# Designing a minibinder for a Fusarium RanBP2-type domain

This site on a Fusarium RanBP2-type domain-containing protein mixes hydrophobic, polar and charged side chains across strands and loops. A helical binder must cover the oily parts without stripping polar groups of water and leaving them unpaired. All structures and binding changes here are computed predictions, not measurements.

Target sequence: MSENVQKTTTQVRGDHTKWQCHKMVNEPGHARCVATMSMNVDTCTHCGQRRGKNAVALAQNDDVLGSLVDFEADGTEKWHYNLKVNGALKILSSSPVLHVA

Starting binder, 90 residues: SNLLPDDEQIKVYAKMSEEIEKIIDEYLLSKDDKIFEKGIDLIIDTIDKYKDYVSIDELIAVVIIQTISKLSVKRYDRLMDRIDKFEANS

Each variant builds on the best design so far. Residues belong to the binder unless marked as the target's.

## p.Ile10Val, p.Ile68Val, p.Met80Glu

What happens when two isoleucines shrink and a methionine turns acidic?

Result: The modelled interface deteriorates. Originally, Ile10 meets target Val5, Ile68 target Val56 and Val64, and Met80 target Arg32. The variant cannot be placed reliably, so lost hydrophobic packing is only a possible explanation.

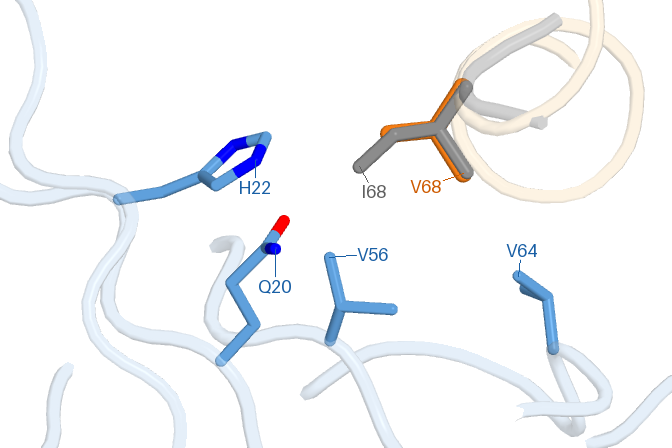
p.Ile68Val is overlaid on the earlier pose near target Val56 and Val64, with the old side chain gray, the new orange and target residues blue. Throughout, dashed lines are the polar contacts of just the one model drawn; the description keeps to bonds found in a majority of the models.

## p.Ile60Tyr, p.Asp84Tyr

How do two tyrosines fare?

Result: The modelled interaction gets weaker. Ile60 grazes target Asn54, while Asp84 forms a salt bridge with target Arg32. Neutral tyrosine cannot preserve that bridge, which may matter, though the new placement is uncertain.

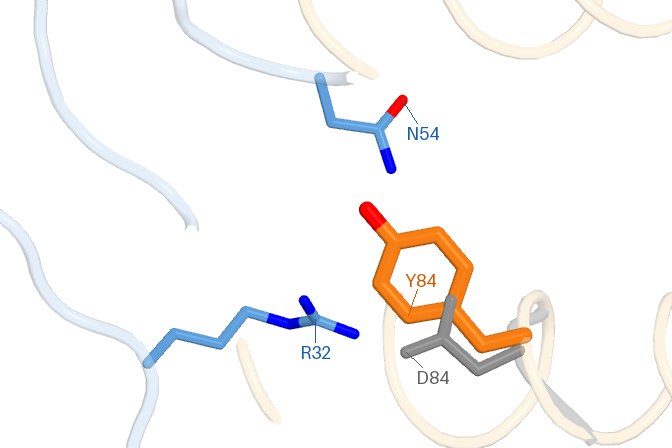
p.Asp84Tyr is overlaid on the earlier pose beside target Arg32 and Asn54.

## p.Ile10Tyr, p.Glu58Leu

What follows from adding a ring and removing a charge?

Result: The modelled interface holds about level, and neither mutation is kept. Position 10 trades target Val5 for a glancing contact with target Gln6. Leu58 loses the hydrogen bond to target Thr8 but still meets target His80, suggesting that bond is dispensable here.

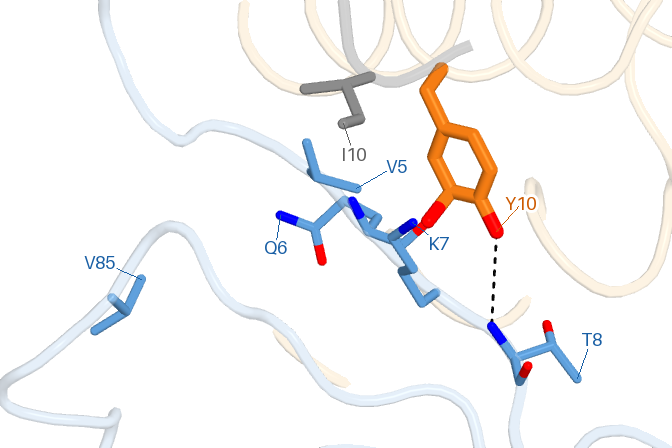
p.Ile10Tyr appears with target Val5 and Gln6.

## p.Gln66Asn, p.Ile68Val

What does shortening two helix 3 side chains do?

Result: The modelled interface improves greatly, and both mutations carry forward. Position 66 still lacks a steady partner, while Val68 retains target Val56 and Val64. The binder shifts, and Asp77 gains a backbone hydrogen bond with target Arg32. Better seating may explain the gain, but neither mutation is tested alone.

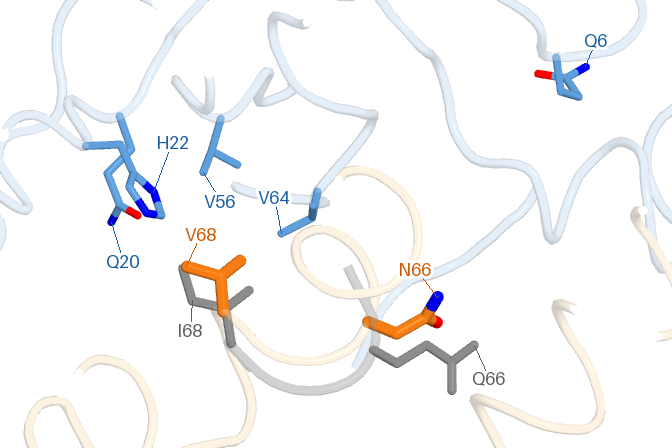
p.Gln66Asn and p.Ile68Val appear with target Gln6, Val56 and Val64.

## p.Glu58Arg, p.Ile64Gln

How does the site respond to a reversed charge and an added amide?

Result: The modelled interaction gets much weaker. Beforehand, Glu58 contacts target Lys7, Thr8 and His80, and Ile64 rests against target Asn54. No dependable arrangement emerges afterward, although repulsion between Arg58 and target Lys7 is plausible.

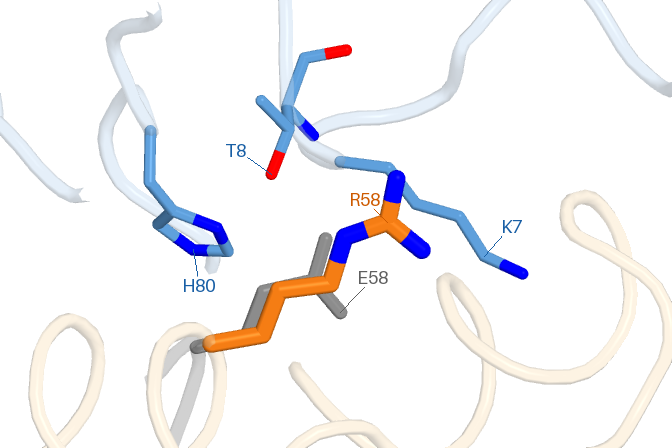
p.Glu58Arg is overlaid on the earlier pose near target Lys7, Thr8 and His80.

## p.Ile65Lys, p.Met80Asp

What if two hydrophobic residues become charged?

Result: The modelled interface deteriorates sharply. In a different pose, position 65 leaves target Val64, Gly66 and Asn82 for target Asp62 and Asp63, while position 80 loses target His22 and Arg32. Lys65's salt bridge to target Asp63 apparently cannot repay the lost packing.

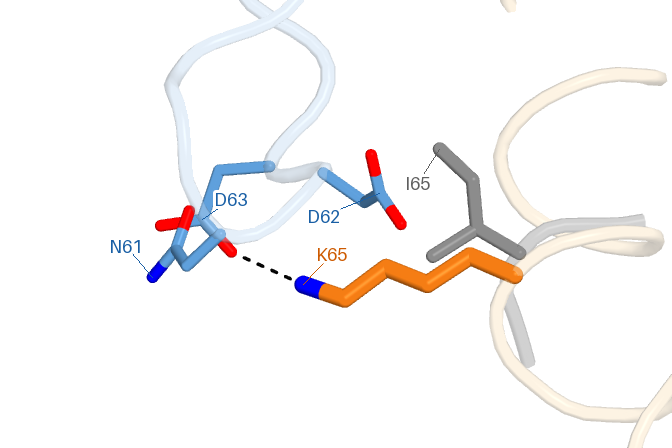
p.Ile65Lys appears near target Asp62 and Asp63, with the old binder overlaid on the new pose.

## p.Glu26Lys, p.Ser69Lys, p.Val73Pro

What do two lysines and a proline bring?

Result: The modelled interaction gets stronger, and all three are kept. Lys69 lies against target Val64, which serine only brushes, perhaps because lysine has a longer hydrocarbon stem. However, the pose shifts, position 73 loses target His30, and position 26 remains without steady contact, so credit cannot be assigned.

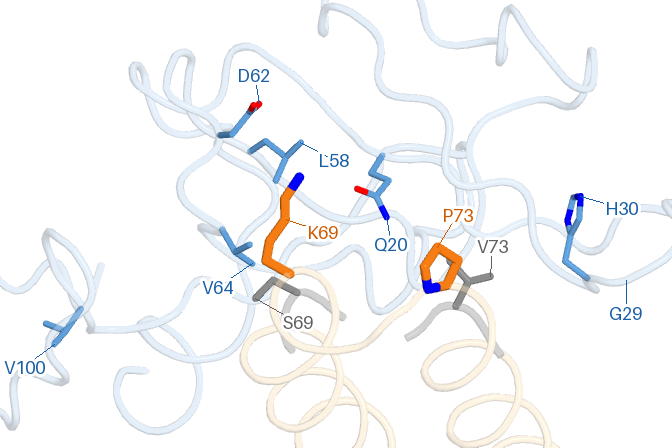
p.Ser69Lys and p.Val73Pro appear with target His30 and Val64.

## p.Ile65Asp

Does aspartate suit position 65?

Result: The modelled interface deteriorates. Asp65 keeps isoleucine's neighbours, target Val64, Gly66 and Asn82. None offers a positive charge, so the likely cost is shielding a carboxylate from water without compensation.

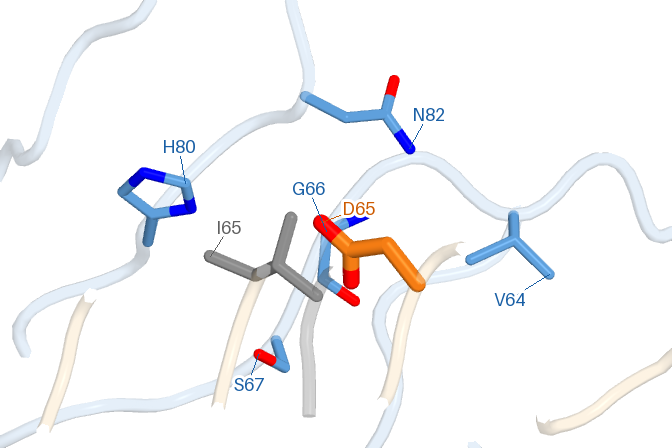
p.Ile65Asp appears with target Val64, Gly66 and Asn82.

## p.Ala61His, p.Lys69Gln, p.Asp77Leu

What comes of enlarging an alanine and removing two charges?

Result: The modelled interaction becomes far weaker. His61 adds hydrogen bonds to target Ser67 and His80, Gln69 bonds to target Asp62's backbone, and Leu77 meets target Arg32 and Val34. Yet the binder shifts, losing packing between Asp57 and target Val69, Glu58 and target His80, and Tyr76 and target His22. These losses may outweigh the additions.

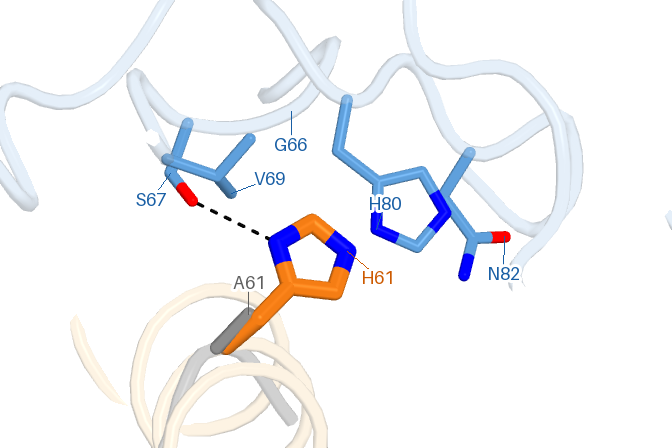
p.Ala61His appears with target Gly66, Ser67 and His80.

## p.Glu58Leu, p.Ile65Ser

How do leucine and serine fare together on helix 3?

Result: The modelled interaction weakens. Leu58 stays against target His80, but Ser65 only skims the patch isoleucine covers. Since p.Glu58Leu also occurs in an earlier, neutral pair, serine is the likelier cause.

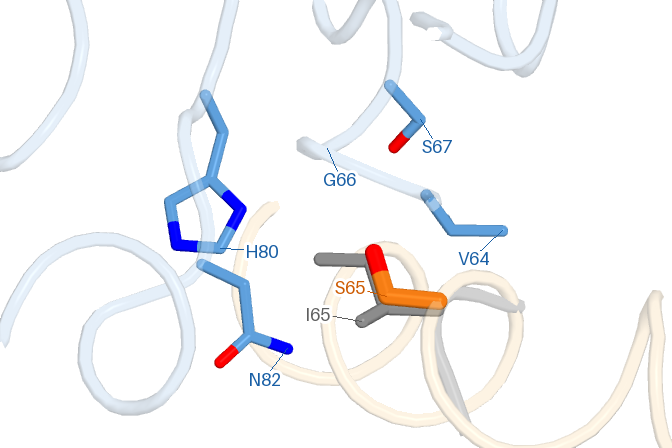
p.Ile65Ser appears with target Val64, Gly66 and Asn82.

## p.Ala61Val

What does branching at position 61 do?

Result: The modelled interface deteriorates severely. Ala61 nestles against target His80, whereas the valine variant finds no reliable placement. The space may fit little more than a methyl group.

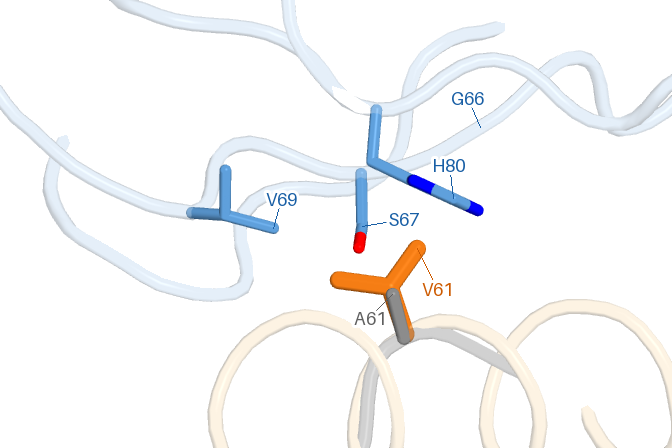
p.Ala61Val is overlaid on the earlier pose near target Ser67 and His80.

## p.Gln9Asp

Does an acid at position 9 matter?

Result: The modelled interaction gets weaker. Neither residue at this helix 1 position contacts the target steadily. The pose differs, but local contacts do not explain why.

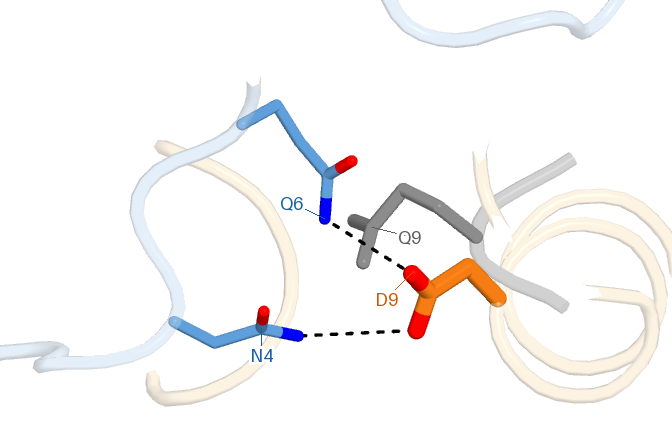
p.Gln9Asp appears near target Asn4 and Gln6, with the old binder overlaid on the new pose.

## p.Ala61Thr, p.Ile64His

How do more polar residues fare against the target's strands?

Result: The modelled interface deteriorates greatly. Ala61 and Ile64 sit against target His80 and Asn54 respectively, while their replacements cannot be positioned confidently. Threonine branches like valine, so crowding may recur, though His64 could also contribute.

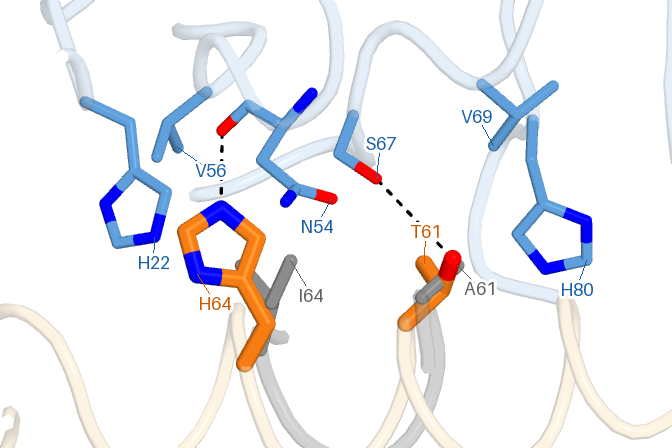
p.Ala61Thr and p.Ile64His appear with target Asn54 and His80.

## p.Tyr76Lys, p.Asp84Leu

What happens when helix 4 becomes more positive?

Result: The modelled interaction gets much weaker. Position 76 loses target His22 and only grazes target Val34, while Leu84 forfeits the salt bridge to target Arg32. Both losses plausibly contribute.

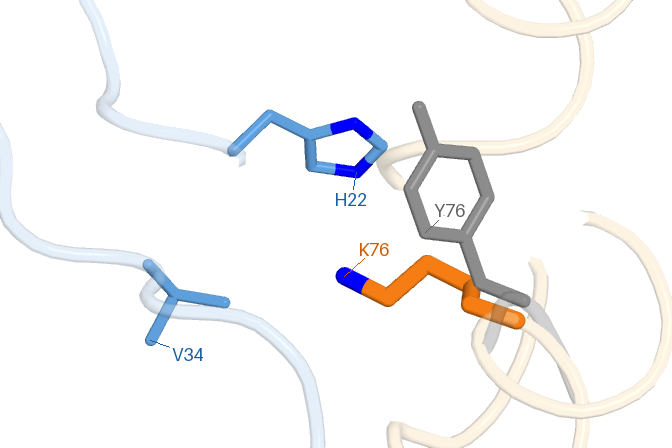
p.Tyr76Lys appears with target His22 and Val34.

## p.Glu58Lys, p.Ile65Ala, p.Asp84Ile

What follows from replacing two acids and trimming Ile65?

Result: The modelled interface deteriorates sharply. Beforehand, Glu58 meets target His80, Ile65 covers the patch around target Gly66, and Asp84 pairs with target Arg32. Packing and charge pairing probably both suffer, but the new arrangement is unreliable.

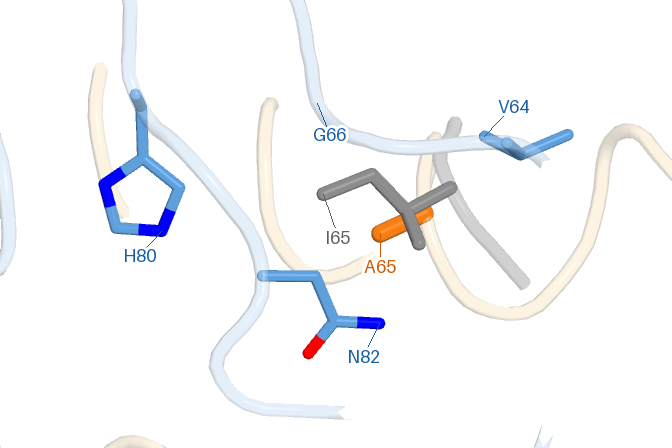
p.Ile65Ala is overlaid on the earlier pose near target Val64, Gly66 and Asn82.

## p.Lys22Pro

What does proline do in helix 1?

Result: The modelled interface improves, and the mutation is kept. Neither residue contacts the target steadily. Elsewhere, Ser17 gains a hydrogen bond to target Gln6, and Glu58's packing moves from target His80 to target Thr8 and Val69. Glu21 loses its salt bridge to target Lys84, and Ile65 loses target Val64. Proline can bend helices, so the benefit may be indirect.

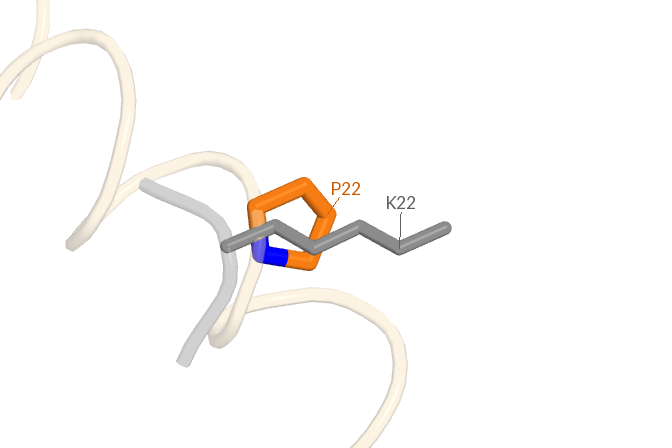
p.Lys22Pro appears with no target residue close enough to draw.

## p.Tyr13Leu, p.Ile65Val

How do two smaller hydrophobic residues fare?

Result: The modelled interaction weakens. Position 13 exchanges target Gln6 and His80 for target Lys7, and Ser17 loses its hydrogen bond. Val65 retains target Gly66 and Asn82 and adds target Val64, so the missing tyrosine may matter more, though neither mutation is isolated.

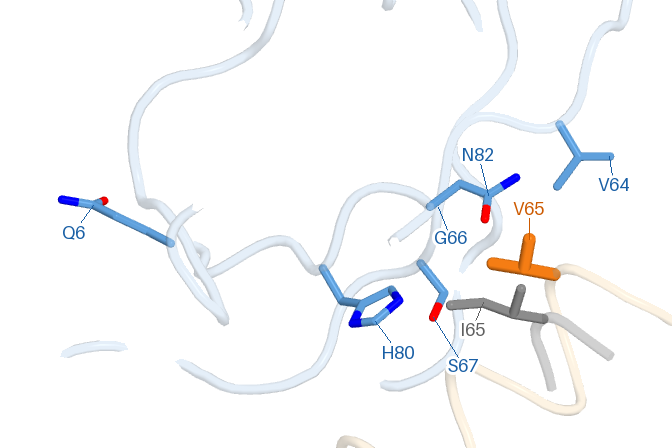
p.Ile65Val appears with target Val64, Gly66 and Asn82.

## What this target wants from a binder

The best design overall carries p.Lys22Pro, p.Glu26Lys, p.Gln66Asn, p.Ile68Val, p.Ser69Lys and p.Val73Pro. Its modelled interaction is far stronger than the starting binder's.

Final sequence: SNLLPDDEQIKVYAKMSEEIEPIIDKYLLSKDDKIFEKGIDLIIDTIDKYKDYVSIDELIAVVIINTVKKLSPKRYDRLMDRIDKFEANS

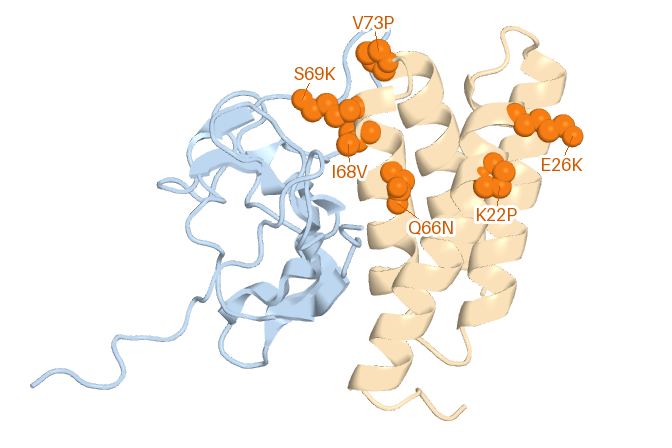
The final complex shows the target pale blue, the binder pale orange and side chains differing from the start as orange spheres.

The predictions favor a largely hydrophobic helix 3 face: tiny Ala61 against target His80, Ile64 against target Asn54 and Ser67, bulky Ile65 over target Gly66 and Asn82, and compact Val68 against target Val56 and Val64, with long Lys69 alongside.

Around it, they favor acids facing the target's positive charges: Asp57 and Glu87 with target Lys53, and Asp77 and Asp84 with target Arg32, which hydrophobic Met80 also touches. Aromatic Tyr13 and hydrogen-bonding Ser17 engage target Gln6, while Glu58 bonds to target Thr8.

They disfavor enlarging Ala61 or making position 65 or 9 acidic. Combined mutations also argue, less directly, against small residues or lysine at 65, positive charge at 58, acids at 80, polar residues at 64 and removing Asp84.